User: What is the target?

Advisor: It is a Mycobacterium tRNA-specific adenosine deaminase, an enzyme that converts adenosine to inosine in tRNA.

User: Here are the sequences.

Target: MMDVAFDEARAGLAEGGIPIGAALFTAGGVLLGRGRNRRVQHGDPSLHAEVDAFRAAGRQRDYRATVMVTTLSPCWYCSGLVRQFNIGSLLIGECRNFSGGQDWLAANGVRVTVLDDDRCAAMLSAFIAEHPDLWHEDIGVAP

Starting 94-residue minibinder: MEYKYSMFLFDKNFKMYEYEGSLNSKNDKDAVEKLKKSAIKTFIKEKGVKEKDIKNIVIFLKRKEGNKLTNIYLLYYSAKKGNPFIFLEKLFKQ

Co-folded model of the target and the binder:
Amino acid sequence: MMDVAFDEARAGLAEGGIPIGAALFTAGGVLLGRGRNRRVQHGDPSLHAEVDAFRAAGRQRDYRATVMVTTLSPCWYCSGLVRQFNIGSLLIGECRNFSGGQDWLAANGVRVTVLDDDRCAAMLSAFIAEHPDLWHEDIGVAP
Amino acid sequence: MEYKYSMFLFDKNFKMYEYEGSLNSKNDKDAVEKLKKSAIKTFIKEKGVKEKDIKNIVIFLKRKEGNKLTNIYLLYYSAKKGNPFIFLEKLFKQ
């Protein structure tokens, strides 16, 4: 599961974007959709990896038995997406570079697992060191 | 003291190379200096990376205390024009 999200993050990096990836799976491990942060590629600051993957999965009748996989702790509105659609499980690559709504989600019935995956952390850390202004824009911090 | 490390090299074609290892050192600063000296050579030797193709390297240095690994430093290297190699140190919160 995390390898799919990681590969999306790496694809985003190669495109000049913020290297954050996500994927939505069934509980049985079937891929429903995958995506990556596209704020740079599409000029759309709202198009975070989780939203991109959720859209790629298409309409589902029930999200309770799904797993959202993301390379980085979801921001506030992506956490809201997880909660709004009752996505049952959240698998997080790392929260060293950013910790968003994961605690709120855990307190509200989402099964949250943090892998602390060094690959995810390394790739984003390198991007932040090279492009701090882009990163600050994406997390809503003034320049 | 025993230290573990994970190193990640990104080349100019966005390919990522990984290397994990251990080292013994008398303190955190000595461990950092050993990694600064060895990281590039390790990737050249173990992964066949050409030095000219290196874009950056990220290293997570961890202290082993019993069965617990504690992240203590992030080391960052960039092959920038005009300054061949810069390591940046960051202190992680536990």

Where is the site?

Advisor: It centers on the target's helical stretch from Asp118 to Glu130, flanked by Phe6, Leu13, Ala14 and the loop residues Arg96 and Asp116. The binder lays a sheet across it. All structures and binding effects here are computed, not measured, and may be mistaken.

User: Each mutant alters the incumbent, the best binder so far. True or false: with F8I+F60V, predicted binding falls below that of the starting design.

Advisor: True, far below. Binder Phe8 and Phe60 cover the target helix around Asp118 and Ala122, and the mutant has no reliable pose. Smaller, branched side chains probably cannot fill the space over the target's alanines.

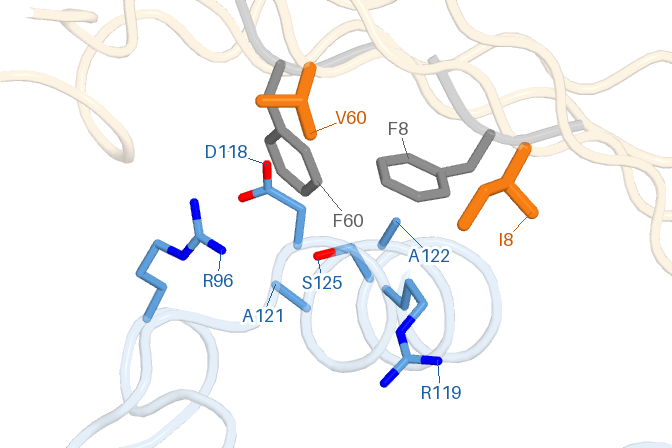
F8I+F60V near target Asp118, Arg119 and Ala122, with old side chains gray, new ones orange and target residues blue. Throughout, dashed lines are the polar contacts of just the one model drawn; the text goes by what most predictions agree on, which may be fewer bonds.

User: How does F14Q+F60Y stack up against the incumbent?

Advisor: Behind it, by prediction. In a binder loop, Gln14 keeps target Leu13 but loses Ala14. Tyr60 trades target Ala121 for Arg96 and hydrogen-bonds to the Ala122 backbone, while binder Met16 leaves target Arg119. Either mutation could be responsible.

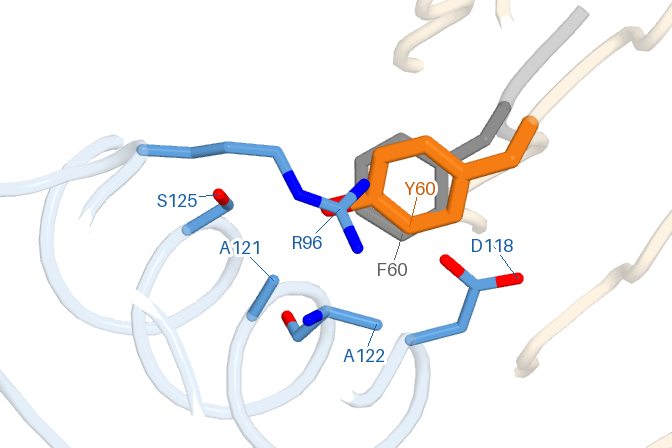
F60Y near target Arg96, Asp118 and Ala122.

User: Is F14Y+F60L predicted to bind more strongly?

Advisor: No, far more weakly, with no dependable pose. The loop stays aromatic, so I suspect the loss of the flat ring at binder position 60.

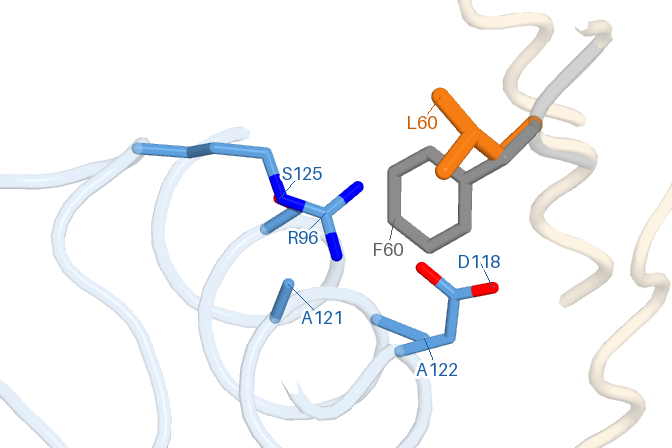
F60L overlaid on the earlier pose, near target Asp118, Ala121 and Ala122.

User: Does F10I+F14Q+Y76L bind more tightly than the incumbent?

Advisor: No, much less tightly in the model, and the pose shifts. Binder Phe10 rests on target Ala122 and Met123, whereas Ile10 only grazes Met123 and Ala126. Gln14 again misses target Ala14, and Leu76 loses the tyrosine's packing and its hydrogen bond to target Glu130.

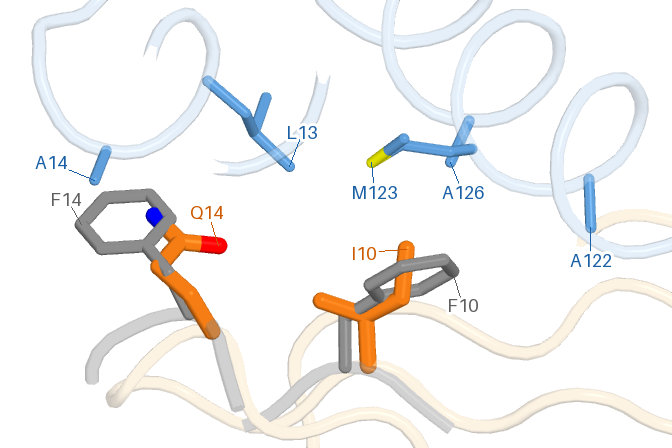
F10I+F14Q near target Leu13, Ala14 and Met123.

User: How would you describe the impact of F10E+V58A?

Advisor: Strongly negative, most likely, as no convincing pose emerges. Binder Phe10 and Val58 cover the nonpolar patch of target Ala122, Met123 and Ala126. Glutamate would bury a charge there, and alanine would leave a gap.

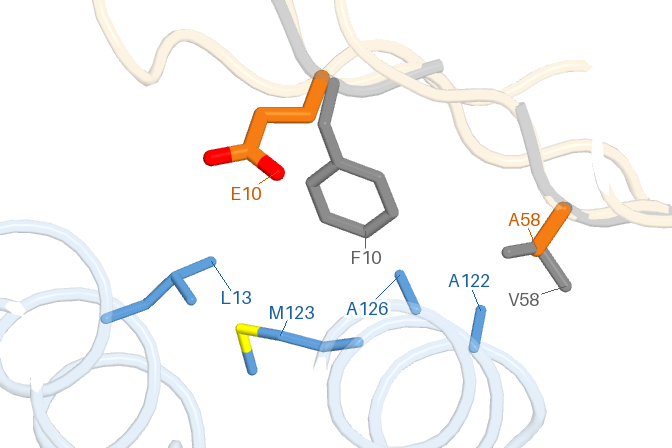
F10E+V58A overlaid on the earlier pose, near target Ala122, Met123 and Ala126.

User: True or false: F10W+L74V weakens predicted binding.

Advisor: True. Binder Trp10 keeps target Ala122 and Met123, while Val74 loses the leucine's light touch on target Ser125. The larger ring may fit awkwardly, but the contacts explain little.

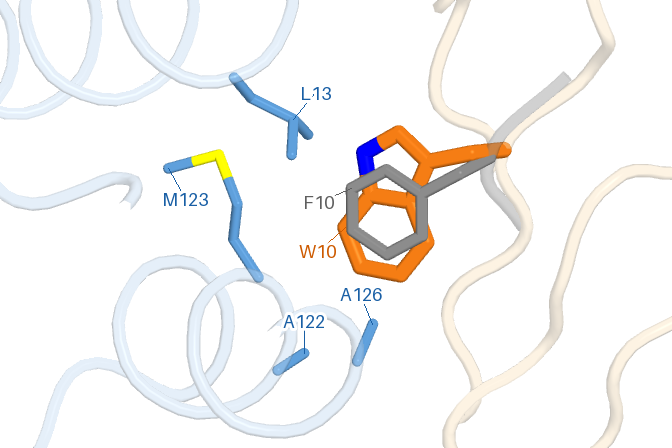
F10W near target Ala122 and Met123.

User: How does F14L+V32A+N71L stack up?

Advisor: It is predicted to trail. Binder Leu14 loses target Ala14. Leu71 settles against target Arg96, which Asn71 only brushes, and binder Lys62 now lies near that like charge. Binder position 32 has no lasting target contact, though shrinking it could loosen the fold.

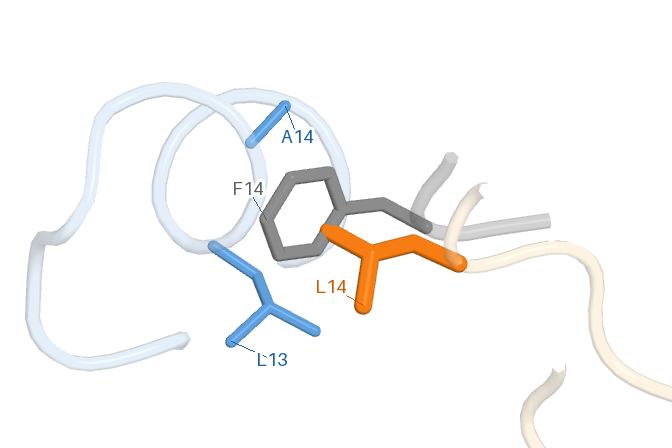
F14L near target Leu13 and Ala14.

User: Is F60Y+L74E predicted to bind more strongly?

Advisor: Yes, and it becomes the incumbent. Binder Tyr60 keeps the ring's packing and adds hydrogen bonds to the backbone of target Ala121 and Ala122. Glu74 turns a faint contact with target Ser125 into a hydrogen bond. Both plausibly satisfy polar groups beside the nonpolar patch.

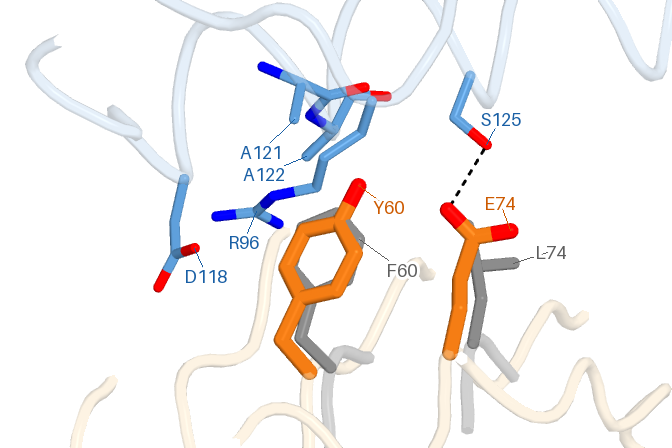
F60Y+L74E near target Ala121, Ala122 and Ser125.

User: Does F14L+N71F bind more tightly than this incumbent?

Advisor: No, about as tightly, by prediction. Binder Leu14 loses target Ala14, and binder Ser78 drops a hydrogen bond to target Glu130. Phe71 lies against target Arg96, which may compensate. The incumbent stays.

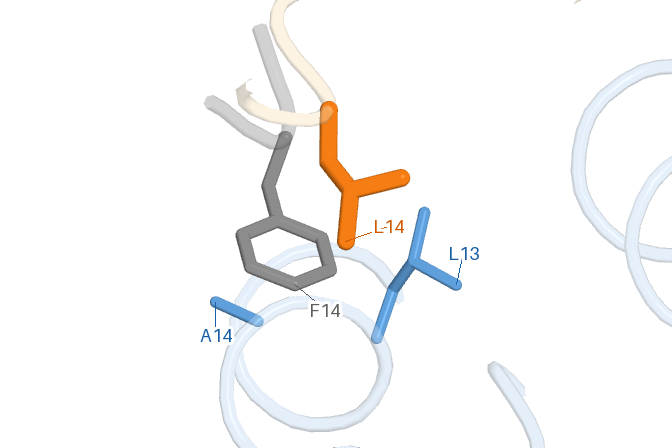
F14L beside target Leu13 and Ala14.

User: What is the impact of Y60H+S78Y?

Advisor: Very negative, the model suggests, with no trustworthy pose. Histidine is smaller and more polar than binder Tyr60 and may cover the target alanines poorly. Tyr78 also puts bulk where serine bonds to target Glu130.

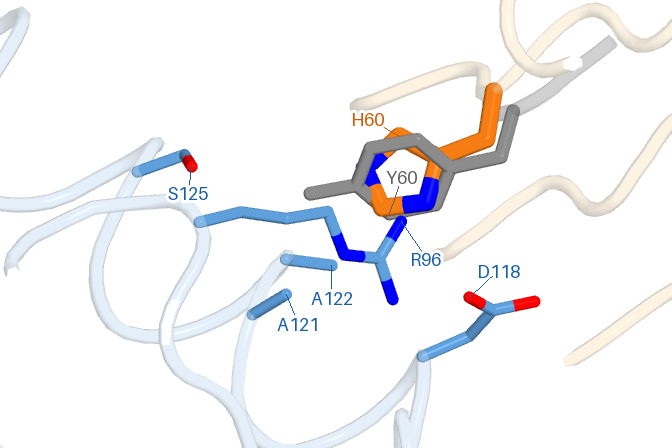
Y60H near target Asp118, Ala121 and Ala122.

User: True or false: F14Y+K62L+E74N is expected to bind less well.

Advisor: True, much less well. Binder Tyr14 keeps target Leu13 and Ala14, but Leu62 gives up the salt bridge to target Asp118, and Asn74 loses Ser125. Binder Ser6 also releases Asp118, and Tyr60 leaves Ala121. These losses apparently outweigh a new contact between binder Leu91 and target Ala129.

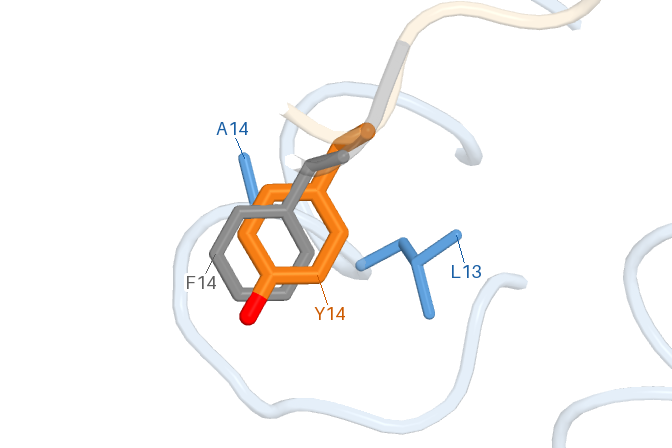
F14Y near target Leu13 and Ala14.

User: How does F14I+Y60P compare?

Advisor: Far behind in the prediction, without a credible pose. Proline removes binder Tyr60's aromatic ring and a backbone NH, probably disturbing the strand, though Ile14 may contribute.

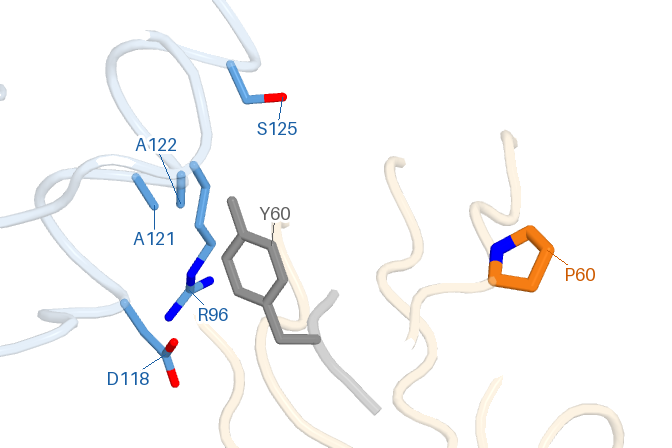
Y60P overlaid on the earlier pose, near target Asp118, Ala121 and Ala122.

User: Is E18Q+E74D predicted to bind more strongly?

Advisor: No, far more weakly. Binder Gln18, now uncharged, only skims target Arg119, where glutamate packs. The shorter Asp74 swaps target Ser125 for a salt bridge with Arg96, and binder Ser6 loses target Asp118. A new salt bridge need not repay what it displaces.

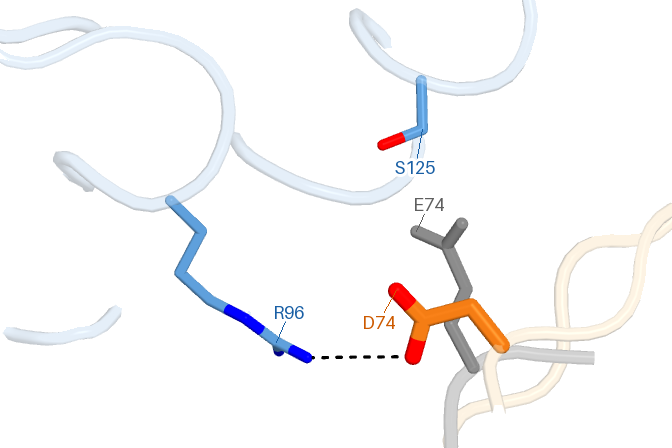
E74D near target Arg96 and Ser125.

User: Does F14N+Y60F bind more tightly?

Advisor: No, computed binding is about equal, so the incumbent stays. Binder Asn14 loses target Ala14, and binder Ser78 loses target Glu130. Phe60 keeps the packing without the backbone hydrogen bonds. This suggests that the ring matters more than its hydroxyl, and that Glu74 may explain much of the earlier gain.

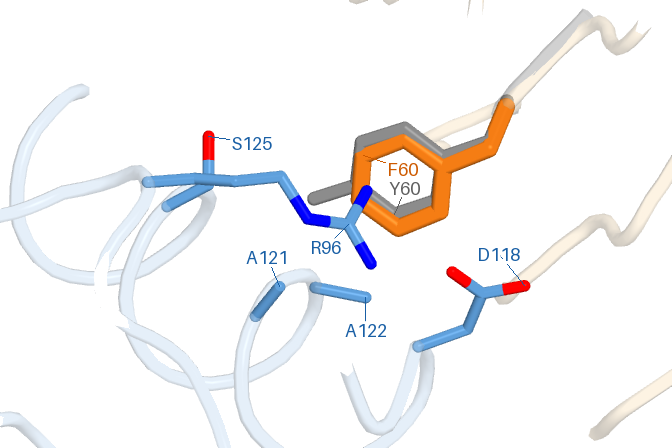
Y60F near target Asp118, Ala121 and Ala122.

User: How would you describe the impact of F14P+N71L?

Advisor: Positive, most likely, and this is the new incumbent. Binder Pro14 holds both target Leu13 and Ala14 and may stiffen the loop. Leu71 packs against target Arg96. It also appears in an earlier, losing mutant, so its benefit alone is uncertain.

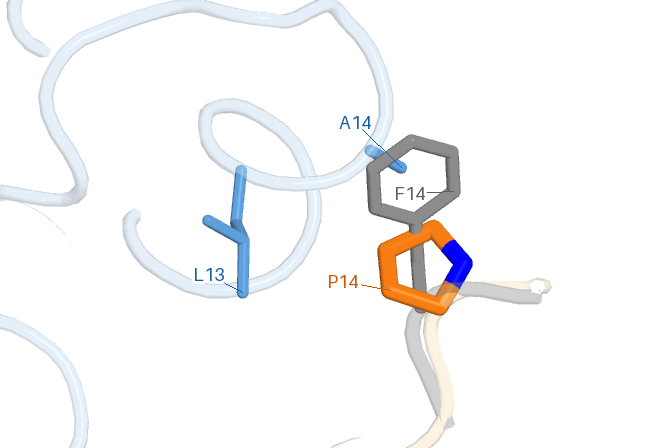
F14P near target Leu13 and Ala14.

User: True or false: K62R+Y76I+L88R lowers predicted binding.

Advisor: False; it improves, and the mutant takes over. Binder Arg62 keeps the salt bridge to target Asp118, still near the like-charged Arg96. Ile76 gives up the tyrosine's packing on target Ala126 and Ala129, and Arg88 just reaches Ala129. Binder Asn56 now meets target Ala126 and Glu130, perhaps using the freed space. No single mutation can be credited.

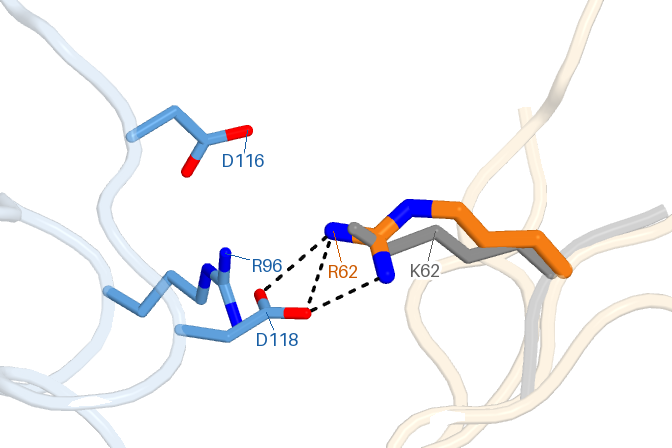
K62R near target Arg96, Asp116 and Asp118.

User: How does F8M+Y60P stack up?

Advisor: Behind, as modelled. Binder Met8 retains the phenylalanine's partners, target Asp118, Arg119 and Ala122. Pro60 keeps only Asp118, losing Arg96, both alanines and the backbone hydrogen bonds, so it is the likelier cause.

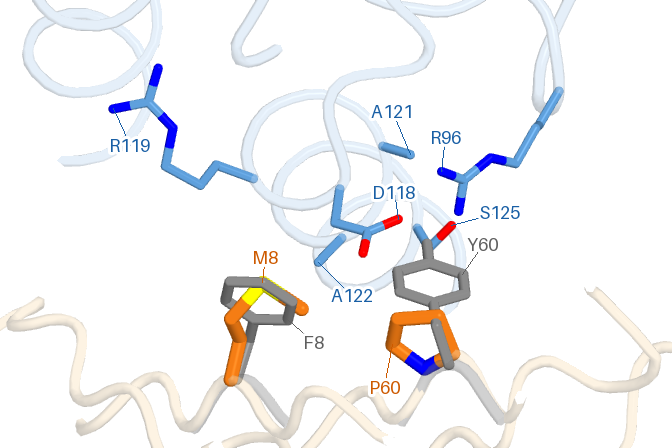
F8M+Y60P near target Asp118, Arg119, Ala121 and Ala122.

User: Is P14L+K55R+N56I predicted to bind more strongly?

Advisor: No, more weakly. Binder Leu14 loses target Ala14, Arg55 loosens on target Glu130, and Ile56 cannot hydrogen-bond to it as asparagine does. Hydrogen bonds to target Ala121 and Ser125 also go. New packing by binder Met16 and Phe87 seems not to compensate.

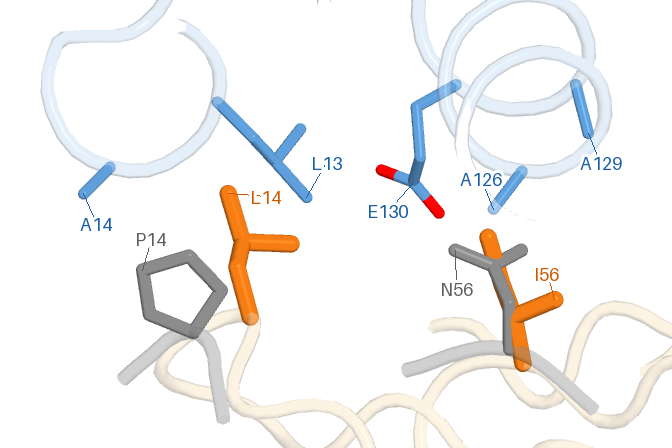
P14L+N56I near target Leu13, Ala14, Ala126 and Glu130.

User: Which design is best overall?

Advisor: The one carrying F14P+F60Y+K62R+N71L+L74E+Y76I+L88R. It has a confidently modelled interface and is predicted to bind far better than the start.

Its sequence: MEYKYSMFLFDKNPKMYEYEGSLNSKNDKDAVEKLKKSAIKTFIKEKGVKEKDIKNIVIYLRRKEGNKLTLIYELIYSAKKGNPFIFREKLFKQ

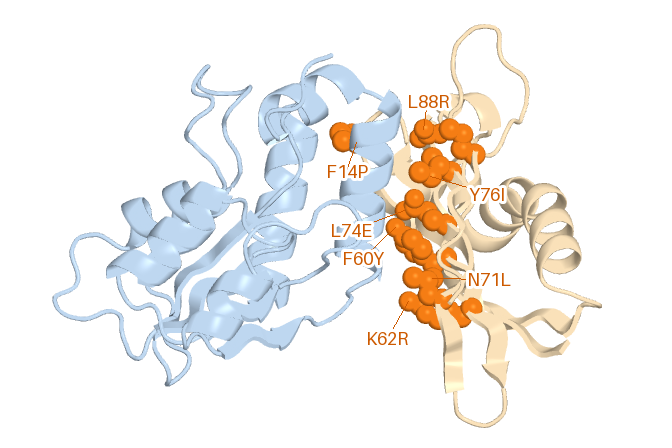
The final complex, with the target pale blue, the binder pale orange and side chains that differ from the start as orange spheres.

User: What does this target want from a binder?

Advisor: The predictions favor a nonpolar core over target Ala121, Ala122, Met123 and Ala126, made of binder Phe8, Phe10, Val58, and tyrosine or phenylalanine at 60.

Around it, they favor binder Ser6 and a positive residue at 62 for target Asp118, Glu18 for Arg119, Glu74 for Ser125, and Lys55 and Asn56 for Glu130. Binder Pro14 suits target Leu13 and Ala14, although that position tolerates some variety, and Leu71 suits target Arg96.

They argue against shrinking or charging the core, putting proline in the strand at 60, and giving up the polar contacts to target Asp118 and Ser125. Because the mutations come in groups, these preferences remain inferences.